Editing an antibody Fv against an N-acetyltransferase domain-containing protein

The target (residues unprefixed) is an N-acetyltransferase domain-containing protein from Actinomycetes: MTDAAEQHRYEGRVDGQLAAIAEYIATPDLVVFTHTEVLPGHEGRGIASQLVHQALDDVRRQGSKVLPLCPFVAGWMQRHSEGYGDLEYRSRTTITASTG

The starting Fv (heavy chain H:, light chain L:, each numbered sequentially) is: VH: QVQLQESGPGLVKPSETLSLTCTVSGGSSSSLSIYWGWIRQPPGKGLEWIGSINHSGDTYYNPSLKSRVTISVDTSKNQFSLKMNSMTAADTAVYYCARLTLFIDEEPETDVFIAPDYWGQGTLVTVSS VL: QSALTQPPSVSGAPGQRVAISCTGSSANIGDGNVVHWYQQLPRTAPKLLIYGDSHRASGVPDRFSGSQSGTSASLVITGLQPEDEADYFCQSADDSLNAAVFGTGTKVTVL

Predicted structure:
Amino acid sequence: MTDAAEQHRYEGRVDGQLAAIAEYIATPDLVVFTHTEVLPGHEGRGIASQLVHQALDDVRRQGSKVLPLCPFVAGWMQRHSEGYGDLEYRSRTTITASTG
Amino acid sequence: QVQLQESGPGLVKPSETLSLTCTVSGGSSSSLSIYWGWIRQPPGKGLEWIGSINHSGDTYYNPSLKSRVTISVDTSKNQFSLKMNSMTAADTAVYYCARLTLFIDEEPETDVFIAPDYWGQGTLVTVSS
Amino acid sequence: QSALTQPPSVSGAPGQRVAISCTGSSANIGDGNVVHWYQQLPRTAPKLLIYGDSHRASGVPDRFSGSQSGTSASLVITGLQPEDEADYFCQSADDSLNAAVFGTGTKVTVL
């Protein structure tokens, strides 16, 4: 996992090839995840889940919160709420543009 | 400056599918903070949110309409579209496309808001036999 | 669809103050969800006026202000001008409907 800040995304690689991305908007105390994608040829390997897990651990190390506008990240955090529920920022406008 | 323009038929027969396109021109914006939405206003009634889509194709629908609605984006043409199945007279309305912007206010605490800050002029769609 | 309640109309003379209420419930404004306001001039599309309860959109004069308390919000126009004659709509999110909800609309008339 690499934090590609110039591209506004976390990147996951397999054998040197880009395999998954998690796009974000960062502020000093909040990371807004906007899109998660597994690239062609890497589907069905749990790569996106591993990337999100590592990315959220990195956000925690930064001392930031997470707004999961991305449905994949939202679902991942819901399934792992015991360890990651404390990281979630609650949006006050989520209905018009978020949740899956 | 961002401009949005709806296009599509003004008349749809009952039970048929509405298909509208919104063409986006002008301005510049971060694709990460932008969502594209559809809102309608029946004659003499309030506004109703239909749904939205981001640049990557993630969709968000009003649950009351979700079973009949598909929103898609074509970033190569700067367009997004609405399809709504099984139209009835109750679906007669002015249909607006809109750009939603994610606003981040960091004082006194970080807050995030999403609001439609640019709207198309609207197109009347009448459902009639 | 559930709506936020607004008075159908308010009026004032040029230079006067008018206030528009937006009444919701514990499922929307009362659940801590913010309120946005839109201005719709005659025969035009709506335009974002106030977002996040009280932030003015770009180019909006400071005679427009918004606030929120409890289950309600308010838009205030001071120094009323003839060009302020328009329809005004509030909007929030409703957690029970999992959807955006809009106000019923208020027509402002400048006398």

All structures and changes in binding described here come from computer prediction, not from experiment.

1. The first edit to the starting design, which serves as the reference, is H:Y35->K, at a CDR-H1 tyrosine that grazes T34 and L69. It is predicted to be harmful. The lysine lies against T99 and G100, the pose shifts, and hydrogen bonds from H:N54 to T34 and H:D58 to H35 disappear. The tyrosine may support the binding geometry despite its light contact.

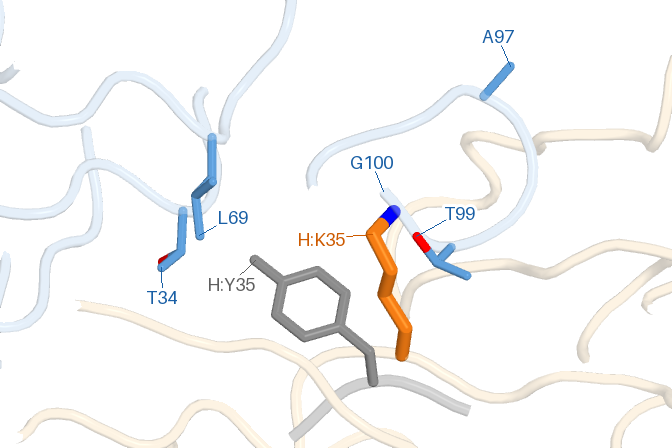
H:Y35->K near T34, L69, T99 and G100, with the old side chain gray, the new one orange and target residues blue. Only one of the repeated predictions is pictured each time, with dashes for its possible hydrogen bonds; only those that persist from model to model count as bonds in the text.

2. H:D111->T replaces a CDR-H3 aspartate that hydrogen-bonds to Y89 and forms a salt bridge with R92. Predicted binding stays about the same, and the edit is not kept. Threonine packs against R92 instead, while H:I114 loses its hold on L69 and T93. This salt bridge appears dispensable, perhaps because L:D53 also pairs with R92.

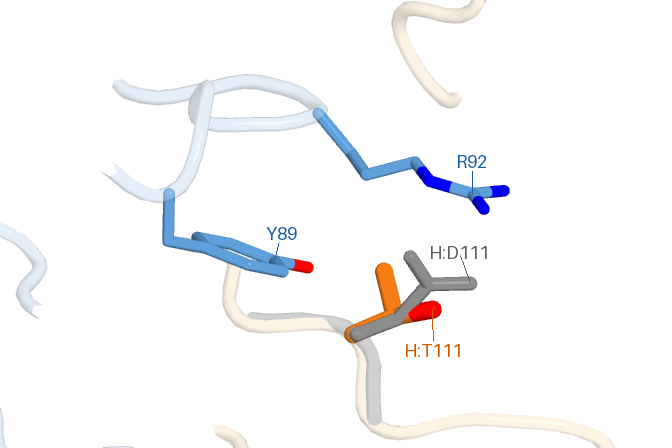
H:D111->T beside Y89 and R92.

3. H:Y35->D + H:N54->S changes the tyrosine near T34 and L69 together with the CDR-H2 asparagine bonded to the T34 backbone. The variant is expected to be a weaker binder. Neither new residue keeps a steady contact, and H:Y60 loses its bond to L69. Both side chains may be too short, though their effects cannot be separated.

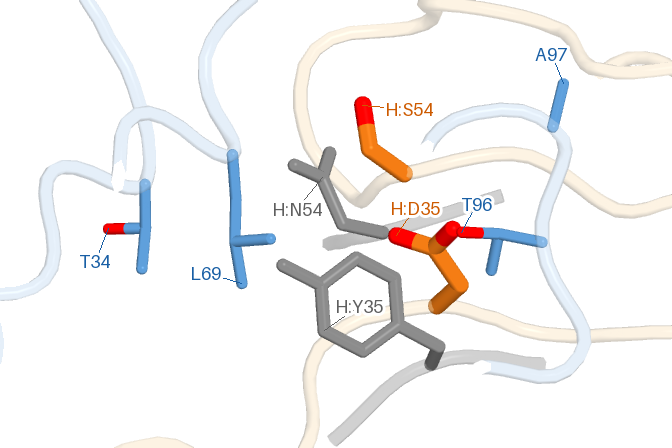
H:Y35->D + H:N54->S with T34, L69, T96 and A97.

4. In L:G32->I + L:A100->S, the CDR-L1 glycine brushes R92 and the CDR-L3 alanine brushes I95 and T96. The pair is computed to be neutral and is set aside. Isoleucine only skims S91 and R92, and serine T96, so probably little is gained or lost.

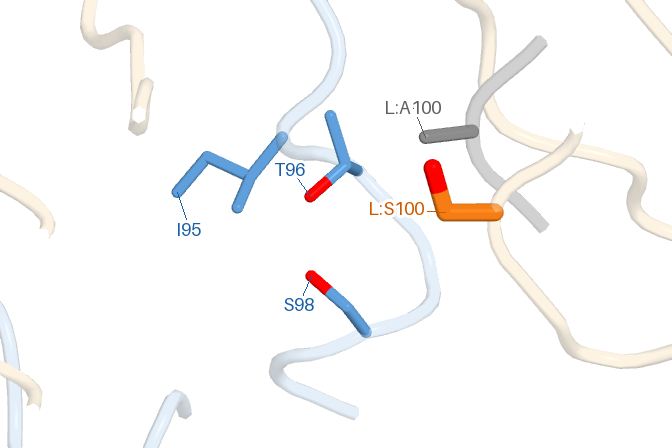
L:A100->S near I95, T96 and S98.

5. H:Y35->R puts arginine in place of the tyrosine bordering T34 and L69. This is predicted to diminish binding. The arginine makes only glancing contact with T96. Every charged replacement here has accompanied a predicted loss, suggesting that the uncharged ring better suits these surroundings.

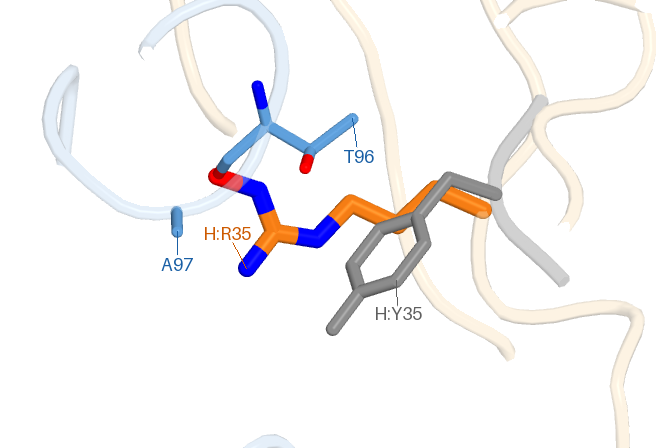
H:Y35->R near T96 and A97, with the old binder laid onto the new pose.

6. H:L102->P alters a CDR-H3 leucine in light contact with V32 and L69. The edit is computed to be strongly unfavorable. No reliable pose emerges, so new contacts cannot be described. Proline restricts the backbone and lacks an amide hydrogen, and it may distort a loop that supplies much of the interface.

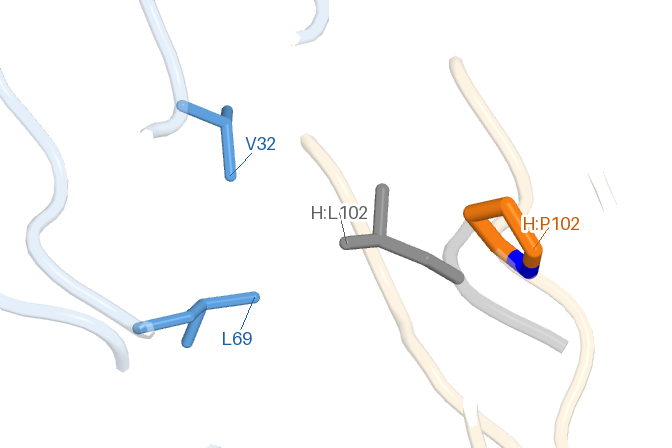
H:L102->P near V32 and L69, with the variant laid onto the earlier design's pose.

7. The next step is H:Y60->D + L:N33->S + L:A57->P. H:Y60 bonds to the L69 backbone and lies against P71, A97 and T99; L:N33 grazes R92, and L:A57 has no stable contact. A weaker binder is expected. The aspartate meets T96 and A97, bonding to the latter's backbone, but misses L69 and P71. Light-chain contacts are unchanged, making the lost ring a likely but unproven cause.

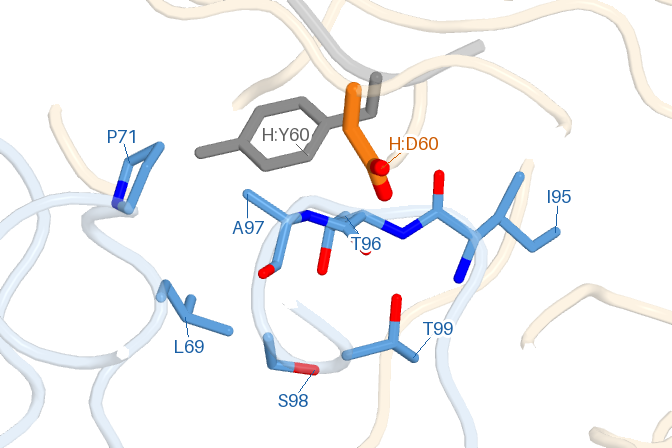
H:Y60->D with L69, P71 and the stretch from I95 to T99.

8. H:S56->D adds a charge to CDR-H2 where serine rests against H35. The change is predicted to be harmful. Aspartate still touches H35, but H:L32 loses H8 and E23, and H:N54 loses its bond to T34. Repulsion from the nearby E23 could explain the loosening.

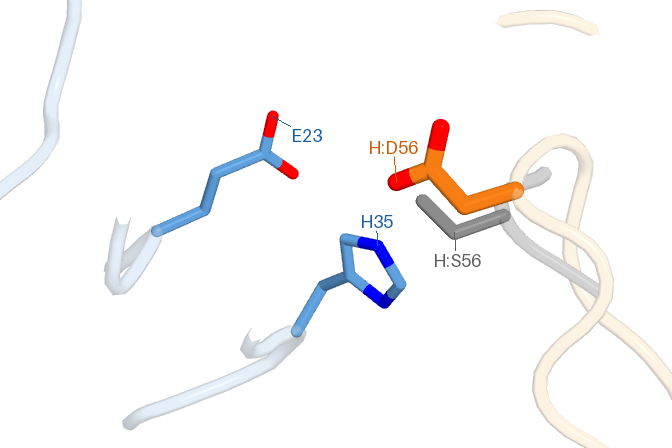
H:S56->D beside E23 and H35.

9. H:S33->Y enlarges a CDR-H1 residue that only just reaches I25. It is predicted to boost binding, and the variant becomes the reference. Tyrosine packs against I25, although H:L32 loses contact with E23. The ring plausibly covers a hydrophobic strand residue that serine left exposed.

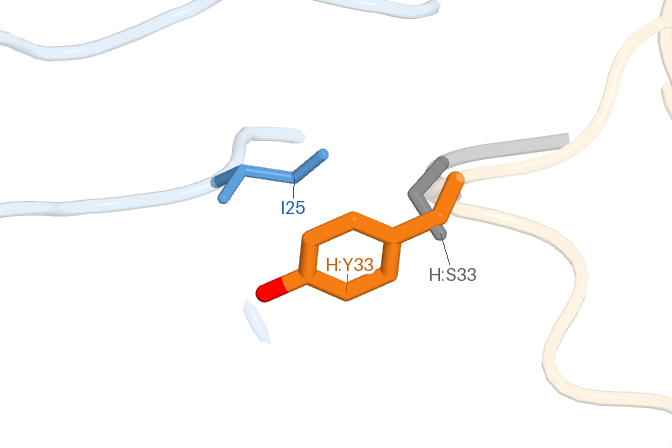
H:S33->Y beside I25.

10. H:V112->A + L:V34->A + L:A100->L involves both chains. In the reference, H:V112 contacts L67 and bonds through its backbone to Y89, L:V34 lies against T93 and R92 and pairs with the R92 backbone, and L:A100 grazes I95. The combination is computed to be favorable and is carried forward. H:A112 gives up L67 but adds backbone bonds to S91 and R92, L:A34 retains R92, and L:L100 packs on I95. H:T59 and H:Y61 also gain backbone bonds to S98. Smaller side chains may let the target's C-terminal tail settle closer while leucine covers I95, but no edit can be credited alone.

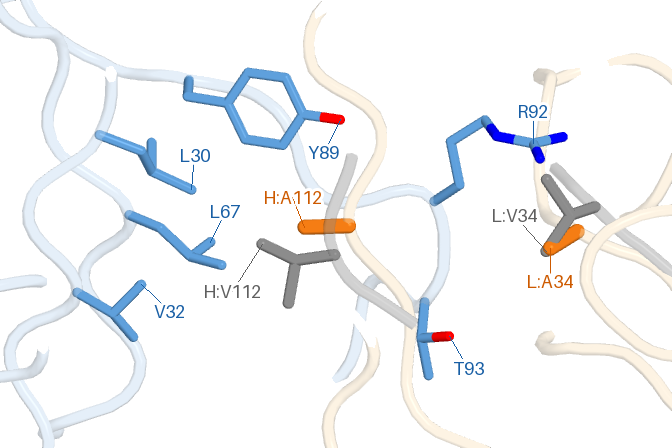
H:V112->A + L:V34->A with L67, Y89, R92 and T93.

11. In H:L32->I + H:S56->E + L:D53->E, the leucine contacts H8 and I25, the serine now bonds to E23 as well as touching H35, and the CDR-L2 aspartate pairs with R92. The result is expected to be a much weaker binder. The salt bridge survives, but isoleucine loses H8 and H:E56 sits close to E23 and E37. Charge repulsion is a likely contributor, consistent with step 8.

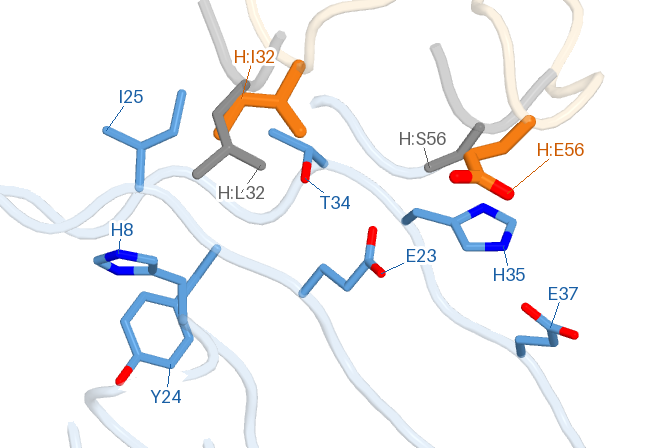
H:L32->I + H:S56->E with H8, E23, I25, H35 and E37.

12. H:S56->A + H:T110->I replaces the serine at E23 and H35 and a CDR-H3 threonine lying against L30 and Y89. This variant is expected to be a stronger binder and takes over as the reference. Alanine keeps the H35 contact, while H:H55 now bonds to E23. Isoleucine retains the threonine's contacts, including a backbone bond to Y89, and extends to D29 and K65. Broader nonpolar packing may explain the gain, although neither edit is tested alone.

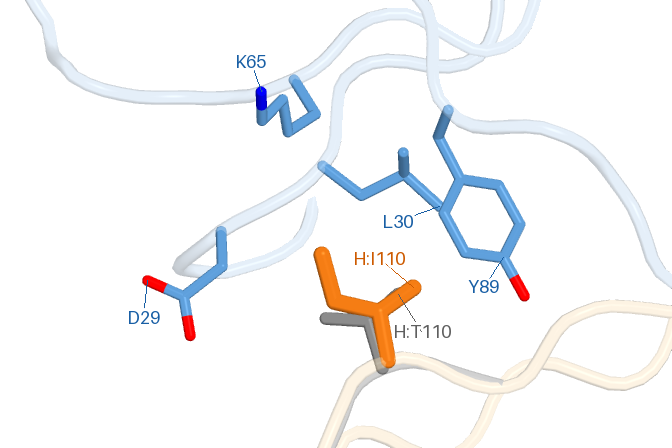
H:T110->I among D29, L30, K65 and Y89.

13. H:T59->K changes a CDR-H2 residue whose backbone pairs with that of S98. The edit is predicted to be harmless but brings no advantage, so the reference stands. Lysine makes the same bond, presumably because it does not involve the side chain.

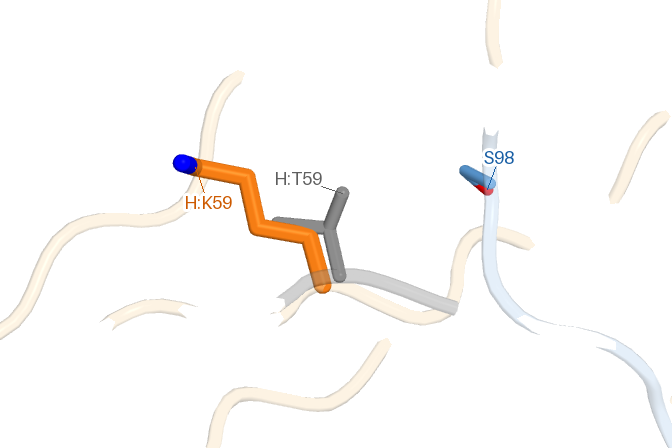
H:T59->K beside S98.

14. H:N54->D + H:E106->R + H:F113->L spans CDR-H2 and CDR-H3. H:N54 bonds to the T34 backbone; H:E106 bonds to T27 and the D29 backbone and touches P28, despite D29's like charge; H:F113 rests on R92. Together the edits are predicted to diminish binding sharply. Arginine forms a salt bridge with D29 and leucine touches R92 and T93, but the hydrogen bonds of H:N54 and H:E106 vanish, as do those of H:H55 to E23 and H:D58 to H35. The new charge pair seemingly cannot offset these losses.

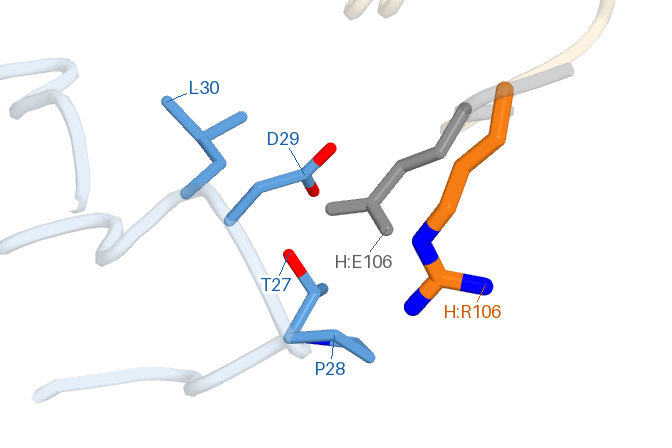
H:E106->R with T27, P28, D29 and L30.

15. H:A56->E + L:D95->N replaces the alanine against H35 and a CDR-L3 aspartate that pairs with R90 and bonds to T94. The pair is computed to be unfavorable. Glutamate bonds to H35 but lies near E23, and H:N54 and H:H55 lose their hydrogen bonds. Asparagine keeps T94 but forfeits the salt bridge. Either the repulsion or the lost charge pair could be responsible.

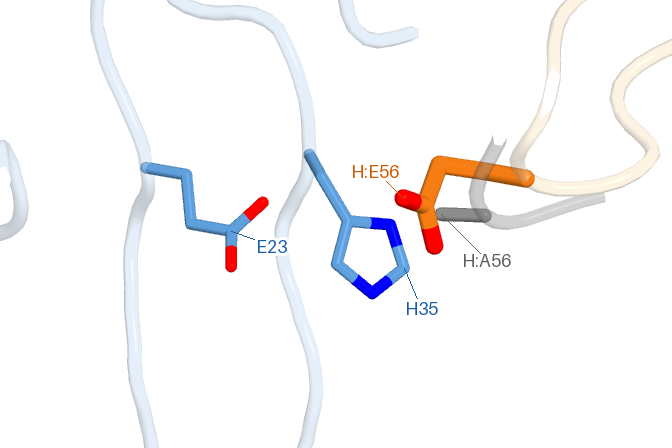
H:A56->E beside E23 and H35.

16. L:G52->Y introduces a ring at a CDR-L2 glycine that skims R92. It is predicted to be very harmful. Tyrosine packs on R92 and some heavy-chain contacts appear, but H:Y61 loses its bond to S98, H:E106 its bond to T27, and H:L102 its contact with V32. The added bulk may displace the tail and disturb the fit elsewhere.

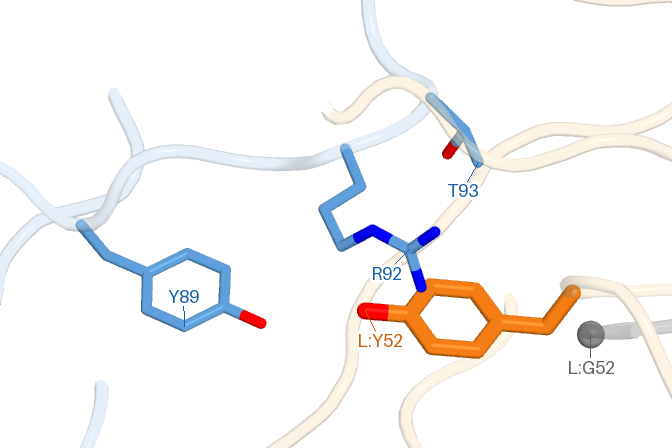
L:G52->Y near Y89, R92 and T93.

17. H:L32->T + L:G52->K changes the leucine on H8 and I25 and the same glycine beside R92. A far weaker binder is expected. Threonine has no lasting contact, and lysine merely brushes R92. Lost hydrophobic packing and a bulky positive side chain near the arginine could both contribute.

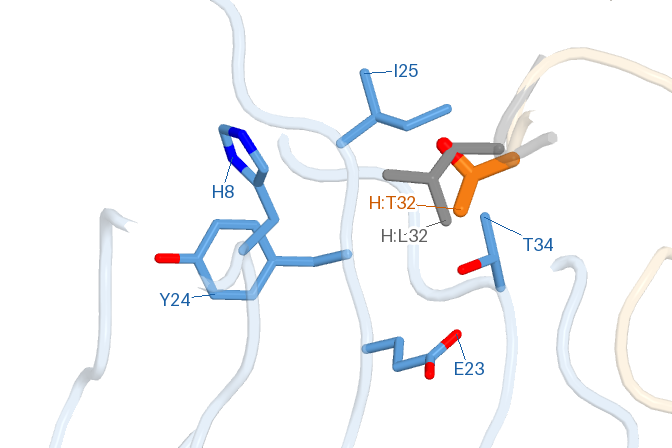
H:L32->T with H8, E23, Y24, I25 and T34.

18. L:N98->S shortens a CDR-L3 asparagine that lies against I95 and T96 and bonds to the T96 backbone. The edit is predicted to be harmless, with no gain, and is not adopted. Serine only grazes S98, while H:I114 regains L69 and H:Y61 stops packing on S98. The contacts do not clearly explain this tolerance.

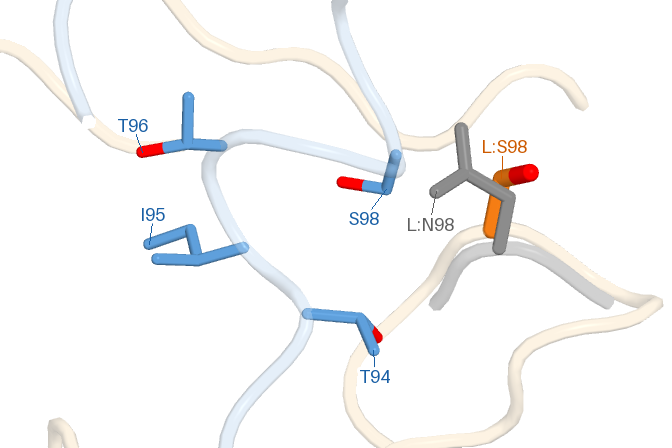
L:N98->S near T94, I95, T96 and S98.

The best design is the reference from step 12, carrying H:S33->Y + H:S56->A + H:T110->I + H:V112->A + L:V34->A + L:A100->L. Its interface is modelled with confidence, and it is expected to be a much stronger binder than the start.

Its sequence is: VH: QVQLQESGPGLVKPSETLSLTCTVSGGSSSSLYIYWGWIRQPPGKGLEWIGSINHAGDTYYNPSLKSRVTISVDTSKNQFSLKMNSMTAADTAVYYCARLTLFIDEEPEIDAFIAPDYWGQGTLVTVSS VL: QSALTQPPSVSGAPGQRVAISCTGSSANIGDGNAVHWYQQLPRTAPKLLIYGDSHRASGVPDRFSGSQSGTSASLVITGLQPEDEADYFCQSADDSLNALVFGTGTKVTVL

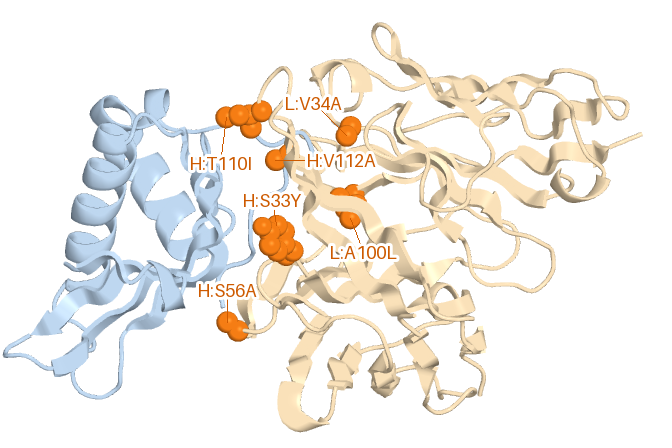
The final complex, with the target pale blue, the binder pale orange and side chains that differ from the start as orange spheres.

Against this target, the predictions favor a binder that covers the exposed strands while holding the tail from Y89 to S98. On the strands, they favor large hydrophobic or aromatic residues at H:32 and H:33 over I25, leucine at H:102 against V32 and L69, and tyrosine at H:35 and H:60. The best design also has isoleucine at H:110 against L30 and Y89, asparagine at H:54 bonding to T34, and a small uncharged residue at H:56 beside H35.

Along the tail, the favored arrangement combines backbone hydrogen bonds with alanines at H:112 and L:34 and leucine at L:100 over I95, although these edits are tested only together. Acidic light-chain residues pair with R90 and R92, while H:59, H:111 and L:98 each tolerate the substitution tried. The predictions argue against charge at H:35, an acid at H:56 near E23, proline at H:102, and bulk in place of L:G52.